How does a small protein grip a surface where aromatic and aliphatic side chains lie among carboxylates? It has to cover the greasy patches while leaving the charged groups either water or a partner. That was the problem posed by this site on a HicB family antitoxin from Bacillota.

The target sequence: MFVTYPAIFYKAIDYEGYVIVFPDFENGATQGDNENDAMYMAQDWLGCVLYDDFLKKKKFPKATPIEDVVIEDDEYSIKEKSFKTLVGIDIADYVKKVDTKTVKKTLTIPSYLNEMGKARGVNFSQVLQDALRQEFDID

The starting binder, a helical design of 70 residues: MEEVVRLAREKAEKSDNRLDTPLYLAFASILERKGDNPILRSRYEVQFERMAKVVGPGMEEVLDAFRRLR

Here is the predicted structure of the unmutated complex.
């Protein structure tokens, strides 16, 4: 599931890089050392704040149209080097990359499926994971 | 957790640098809204370390307090 939000990249005066502000999130902000790093950190920030909402199927904040976002004049930023842009993330892919922890799940299955799986050398954990990813439309 | 959030908001309130204020508030807001999610803790730490690198001693104090929660 791909989502996109506008962000303001404020060019800092006092240090190298940007402070990134997300108007659609309460106190949404992060920092990056240059344009590449700032975009990476902005995407990572979105992943961090949307992670639980994604897993719980909660609604995400509505994105403000980029044309409605205003770059504020600030004595601690260089306005002429500051910009607004769209920051996008595939939240499903982000979750797959950051959540590498495994857990044990105790469950029951019909005896005949257990016997067939054992006899054929089935990886029960992998089969279950593949089925769940398909159920959640995650690849 | 409440202590770390309160410290970050206090630093935001006392900051004269308007670009530092949103970083302090973002630190506090992540912890308030998302709580202690162990899967995301390393990502939170990366975010907070980057903020501390540029904000300096005030944010370092908040980050140290966060690290003591483990």
């Amino acid at each position: 599931m791909f989502v996109t939000y506008p962000a303001i990249f404020y060019k800092a005066i006092d240090y190298e890089g940007y402070v990134i502000v997300f108007p659609d999130f309460e106190n949404g902000a992060t920092q990056g050392d240059n344009e590449n790093d700032a975009m990476y950190m902005a995407q990572d920030w979105l992943g961090c704040v949307l992670y639980d909402d994604f897993l719980k199927k909660k609604k995400f904040p509505k994105a403000t149209p980029i044309e409605d976002v205003v770059i504020e004049d600030d004595e601690y930023s260089i306005k002429e080097k500051s910009f607004k842009t769209l920051v996008g993330i595939d939240i499903a892919d982000y979750v797959k990359k950051v959540d590498t922890k495994t857990v044990k799940k105790t469950l029951t299955i019909p005896s005949y499926l257990n016997e067939m799986g054992k006899a054929r050398g089935v990886n029960f954990s992998q089969v279950l994971q593949d089925a769940l990813r398909q159920e959640f439309d995650i690849d | 957790m409440e202590e770390v959030v309160r410290l970050a908001r206090e630093k935001a309130e006392k900051s004269d640098n308007r670009l530092d204020t949103p970083l302090y508030l973002a630190f506090a807001s992540i912890l308030e809204r998302k709580g202690d999610n162990p899967i995301l803790r390393s990502r939170y730490e990366v975010q907070f370390e980057r903020m501390a690198k540029v904000v300096g001693p005030g944010m370092e104090e908040v980050l140290d307090a966060f690290r003591r929660l483990r």

Nothing was measured in a laboratory: every structure and every outcome was computed. Each round made one or more replacements in the best binder so far, the incumbent, and was judged against it.

In the first round, Asn17Leu was predicted to weaken binding. This binder loop residue had hydrogen-bonded to the target's Asp14 and rested against Tyr76. Leucine kept only the ring contact, suggesting that a polar amide made the better neighbor for the carboxylate.

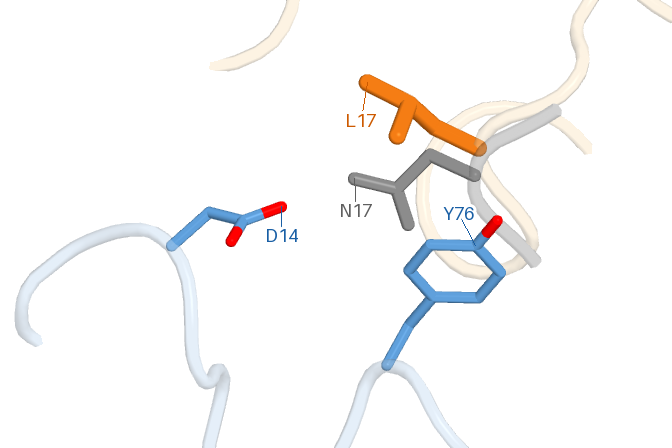
Asn17Leu beside the target's Asp14 and Tyr76, with the old side chain gray, the new one orange and target residues blue. Each close-up shows one of several predicted models, with close polar atoms joined by dashes; the text follows the consensus of the predictions, so the two can differ.

The Lys11Arg variant was expected to keep the incumbent's affinity. Neither side chain, on the binder's first helix, made lasting contact with the target.

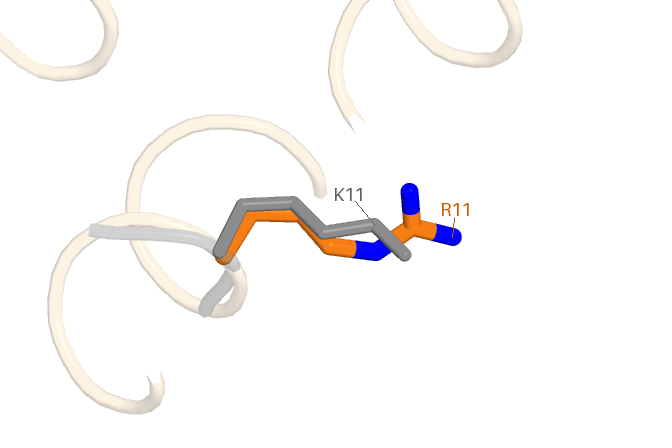
Lys11Arg, with no target residue near enough to draw.

Carrying Arg43Lys, the modelled complex appeared less stable. From the third helix, arginine had formed a salt bridge with the target's Asp44, hydrogen-bonded to Tyr40 and lain against Cys48 and Val98. Lysine held Asp44 and Cys48 but let the others go, so the broad guanidinium probably offered more than charge.

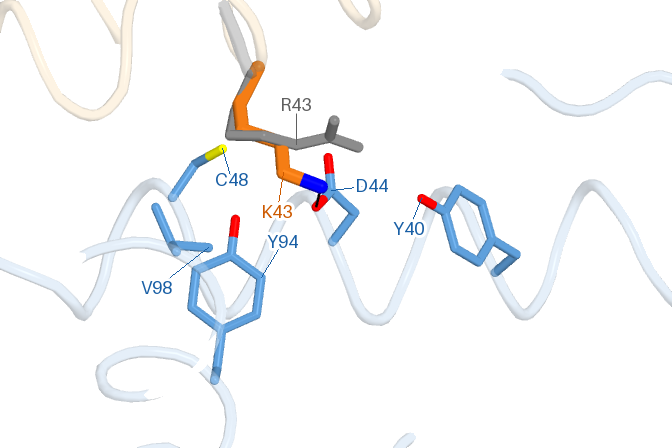
Arg43Lys among the target's Tyr40, Asp44, Cys48 and Val98.

Arg18Tyr, Ser29Gly and Arg43Met together weakened predicted binding. Tyrosine kept arginine's contacts with the target's Asp74 and Tyr76, but glycine gave up a hydrogen bond to the backbone of Glu26, and methionine settled against Tyr94 and Val98 with no salt bridge. The blame could not be apportioned.

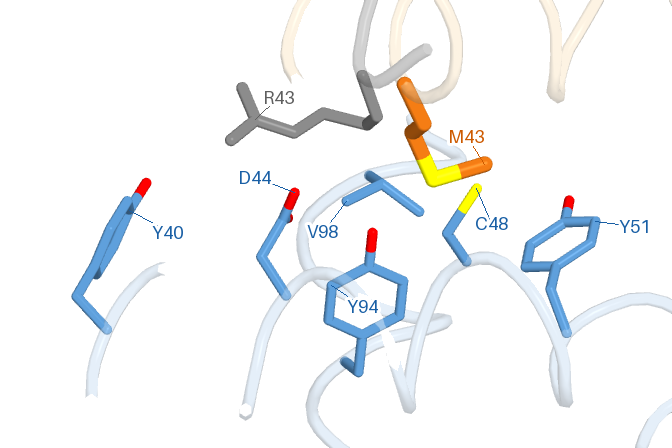
Arg43Met with the target's Tyr40, Asp44, Tyr94 and Val98.

The Lys34Ala variant was predicted to retain its affinity. Shortening this second-helix side chain removed a salt bridge to the target's Asp53, along with packing and a backbone hydrogen bond at Val49. Those contacts apparently contributed little overall.

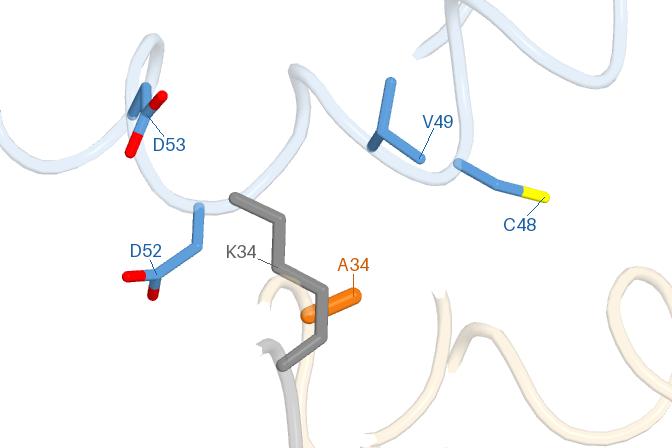
Lys34Ala near the target's Cys48, Val49 and Asp53.

With Leu19His, the computed complex looked less stable. Leucine, on the second helix, had nestled among the target's Tyr10, Ala12, Val19, Tyr76 and Ser77. Histidine lost Ala12 and Ser77 and found a hydrogen bond to Asp74, which perhaps failed to repay placing a polar ring in greasy surroundings.

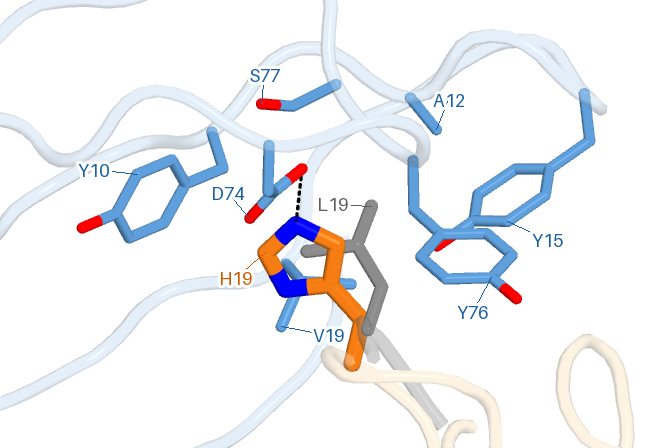
Leu19His with the target's Tyr10, Val19, Asp74 and Tyr76.

Lys34Tyr had no appreciable effect on predicted binding. The ring lay against the target's Val49 without lysine's polar links, again suggesting that these were dispensable.

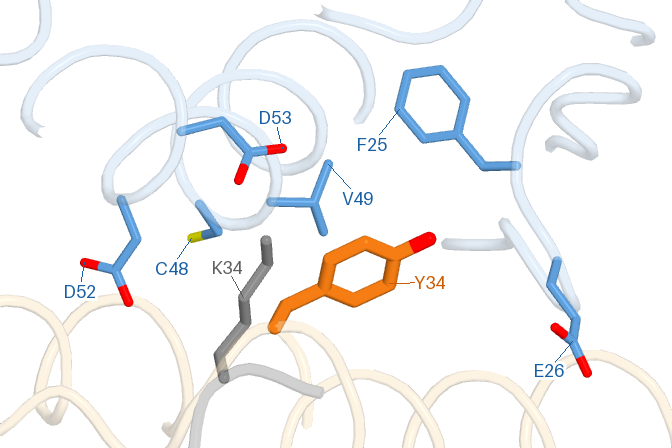
Lys34Tyr near the target's Val49 and Asp53.

The Ala26Leu variant was expected to lose a great deal of affinity. The binder's alanine had sat against the target's Ala29. Leucine reached Trp45 instead, while the binder's Leu19 and Leu23 shed contacts, as though the extra bulk had pried the second helix away.

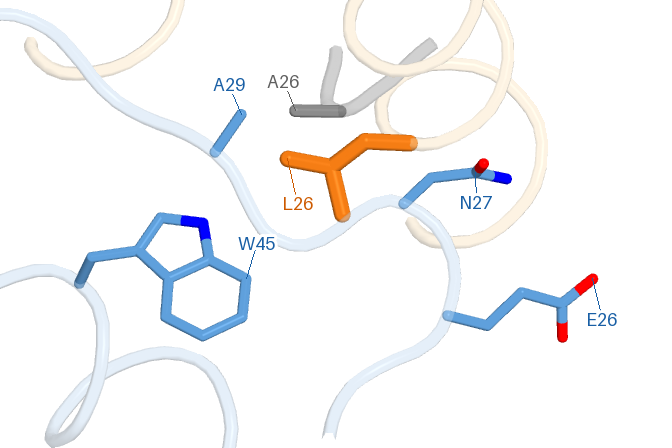
Ala26Leu between the target's Ala29 and Trp45.

Carrying Leu19Trp, Leu25Thr and Gln47Leu, the modelled complex appeared far less stable. Tryptophan reached the target's Val21 but lost Ala12 and Ser77, and threonine stayed on Asn27. Leucine at binder position 47 forfeited hydrogen bonds to the target's Thr30, Asp44 and Met41 backbone. Either crowding or lost polar partners might have been responsible.

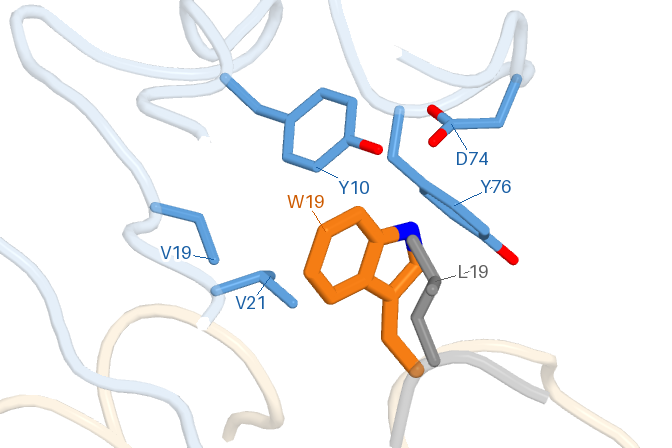
Leu19Trp with the target's Tyr10, Val19, Val21 and Tyr76, the old binder overlaid on the new pose.

Asp16Arg left predicted binding about unchanged. This loop position lost its backbone hydrogen bond to the target's Tyr76, and arginine only grazed that residue, so the reversed charge found no partner.

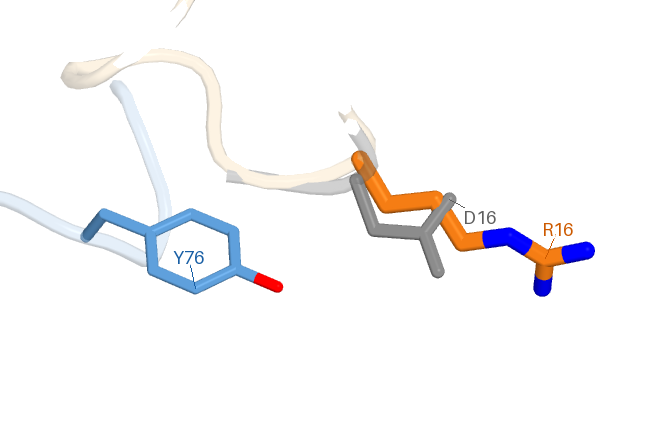
Asp16Arg beside the target's Tyr76.

The variant combining Leu19Phe, Leu40Phe and Lys53Tyr was predicted to lose much of its affinity. The old residues had occupied the hydrophobic patch at the target's Val19, covered Cys48 and Tyr51, and paired with Asp33, respectively. No reliable bound arrangement emerged, so the new rings could not be judged individually.

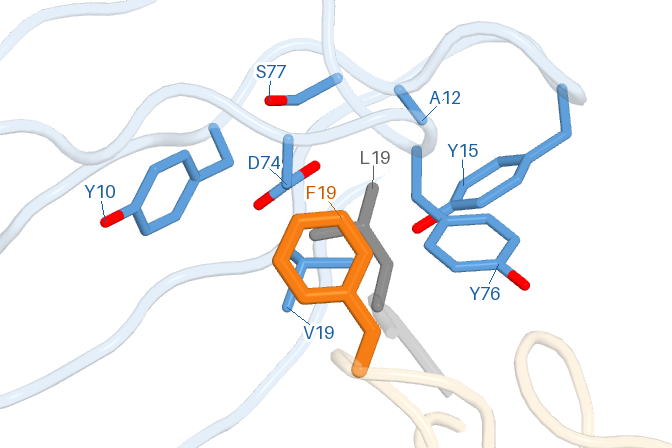
Leu19Phe with the target's Tyr10, Ala12, Val19 and Tyr76.

With Gln47His, the computed complex appeared more stable, and this design became the incumbent. From the third helix, histidine preserved the hydrogen bonds to the target's Thr30 and Asp44, though not to the Met41 backbone. It also packed against Thr30 and Asp44, in addition to Met41 and Trp45. A flat, polar ring plausibly served both halves of this mixed site.

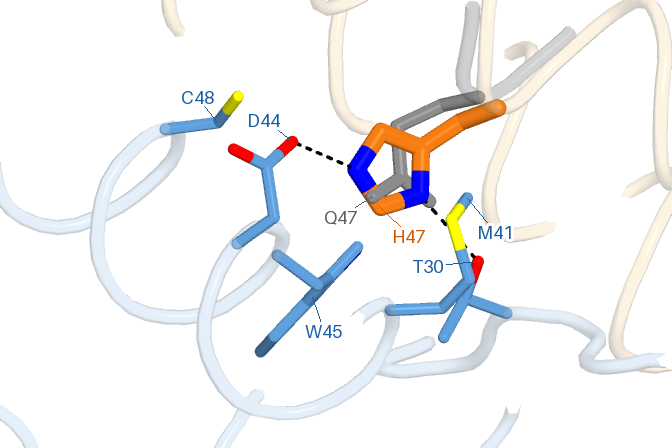
Gln47His among the target's Thr30, Met41, Asp44 and Trp45.

Asp16Pro, Pro22Ile and Ala65Arg together improved predicted binding, and all were carried forward. Proline kept the backbone hydrogen bond to the target's Tyr76. Isoleucine packed against Val21, where the old proline had merely brushed Ala29, and arginine on the fourth helix stayed clear of the target. New hydrophobic contact or a more regular second helix might have helped, but no replacement was tested alone.

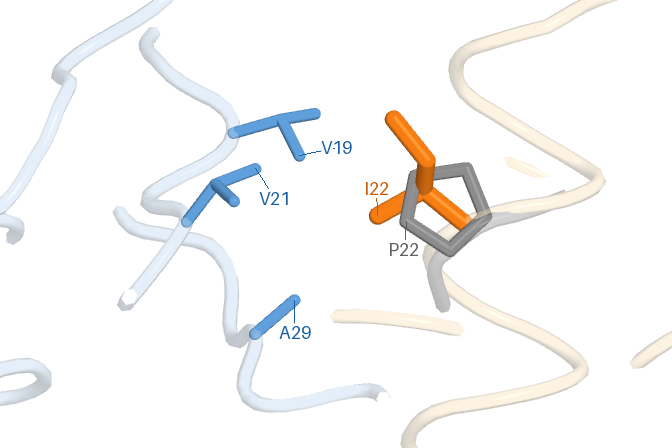
Pro22Ile near the target's Val19, Val21 and Ala29.

The Ala26Tyr variant was expected to suffer a large loss of affinity. Tyrosine kept the target's Ala29 and both touched and hydrogen-bonded to Trp45, yet the binder's Leu23, Ser29 and Arg43 lost contacts. As with leucine, there seemed to be too little room.

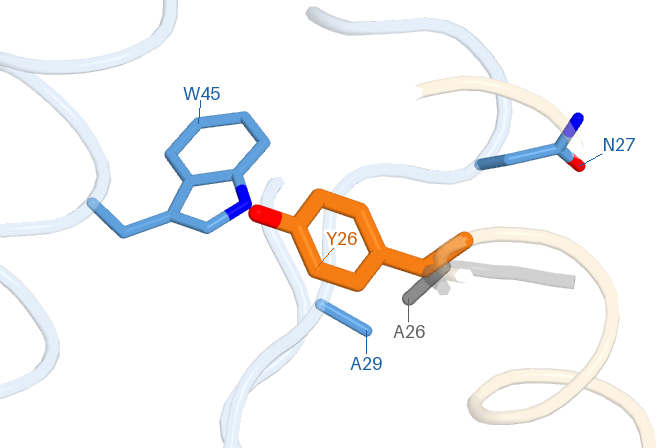
Ala26Tyr with the target's Asn27, Ala29 and Trp45.

Carrying Asn37Gln, the modelled complex appeared as stable as the incumbent. The longer loop amide still hydrogen-bonded to the target's Asp52 and now touched Tyr51, while the binder's Arg33 and Lys34 lost contacts, perhaps an even trade.

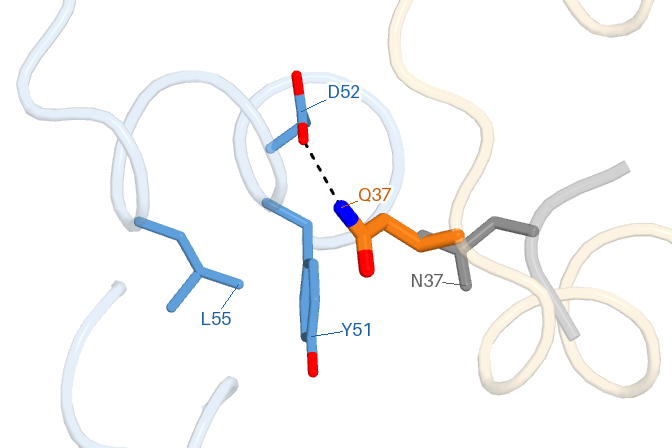
Asn37Gln beside the target's Tyr51 and Asp52.

Val54His made no real difference to predicted binding. On the third helix, valine had touched the target's Tyr15 and Gln31. Histidine exchanged Gln31 for Val19 and hydrogen-bonded to Tyr15, with no net benefit.

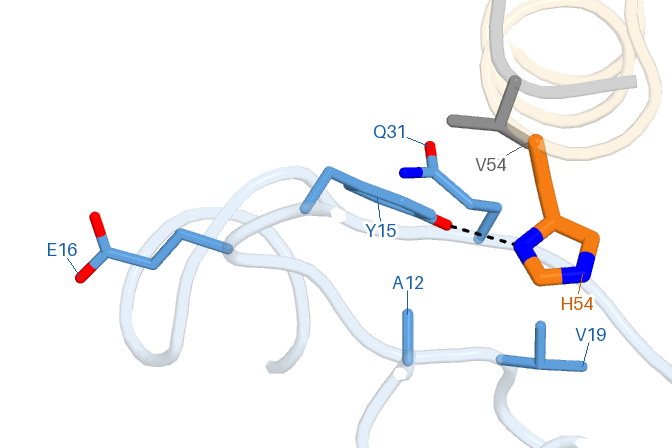
Val54His with the target's Tyr15, Val19 and Gln31.

The Leu19Gly variant was predicted to hold its affinity, despite abandoning leucine's packing on the target's Tyr10, Ala12 and Val19. The binder's Arg18 and Ile22 picked up contacts with Tyr76 and may have compensated. Histidine's earlier cost therefore probably reflected an ill-suited ring more than the absence of leucine.

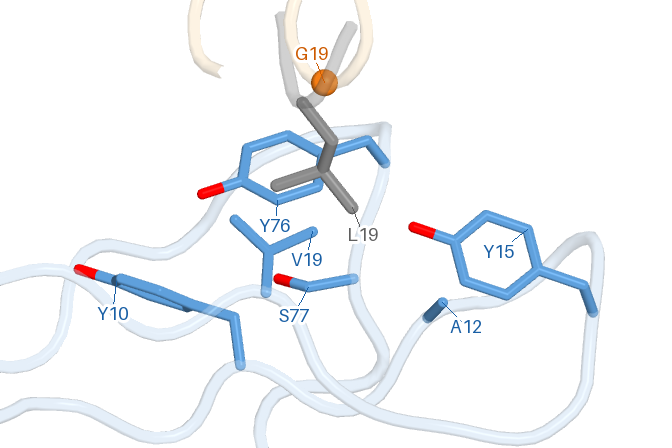
Leu19Gly with the target's Tyr10, Ala12, Val19 and Tyr76.

With Asn17Asp, the computed complex appeared far less stable. In this incumbent, asparagine's only steady contact was the target's Tyr76. Aspartate kept it but brought a negative charge close to Asp14, making repulsion the likely cause.

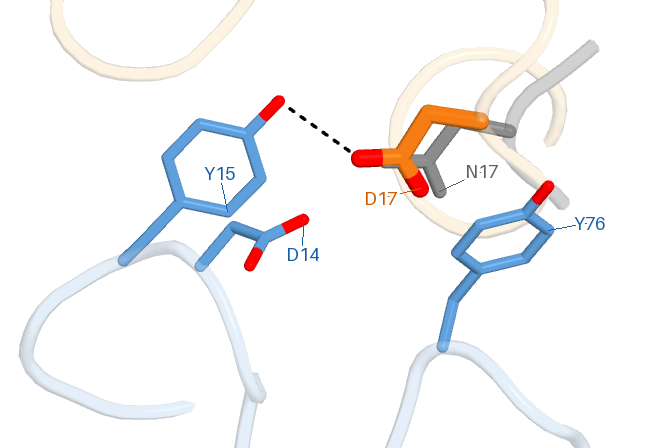
Asn17Asp near the target's Asp14, Tyr15 and Tyr76.

Ile30Gly improved predicted binding and was retained. This second-helix isoleucine had scarcely reached the target's Trp45, and glycine made no steady contact. The binder's Ile39 gained packing on the target's Tyr51 and Val98, while its own Ser29 and Lys34 lost contacts. The helices may have resettled, but the contacts did not clearly explain the gain.

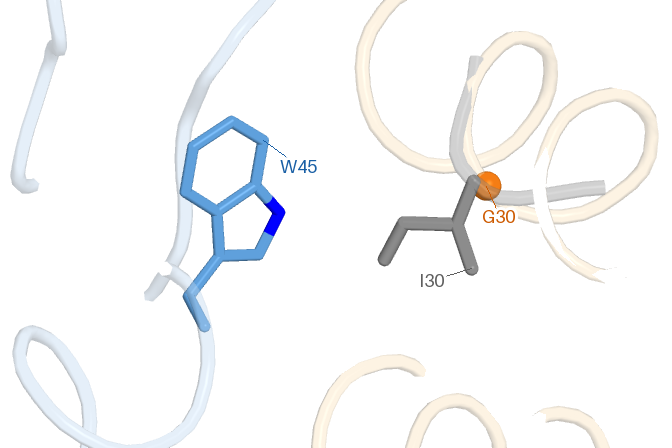
Ile30Gly beside the target's Trp45.

That last design was the best overall. It carried Asp16Pro, Pro22Ile, Ile30Gly, Gln47His and Ala65Arg, and was predicted to bind far better than the start, with a confidently modelled interface.

The final sequence: MEEVVRLAREKAEKSPNRLDTILYLAFASGLERKGDNPILRSRYEVHFERMAKVVGPGMEEVLDRFRRLR

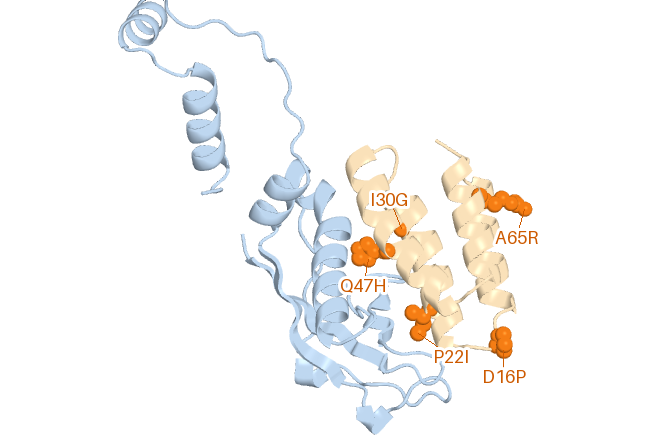
The final complex, target pale blue and binder pale orange, with side chains that differ from the start as orange spheres.

What, then, did this target want? On the binder's third helix, the predictions favored side chains that combined packing with polar bonding: histidine at 47, among the target's Thr30, Met41, Asp44 and Trp45, and arginine at 43, against Asp44 and Cys48. Around them, the binder's Ile39 and Leu40 covered the target's Tyr51, and its Arg50 and Lys53 paired with the target's Asp37 and Asp33, though none was tested alone.

On the second helix, the predictions favored small residues at 26 and 30, with aliphatic ones at 22 and 23 lying on the target's strands, although the merit of these last was not isolated. Binder position 19 accepted leucine or glycine, and positions 11, 16, 34, 37 and 54 tolerated the changes tried. In the loop, a neutral amide was preferred at 17. The things to avoid were bulk at 26, a negative charge or leucine at 17, histidine at 19, and giving up the arginine at 43, even for lysine.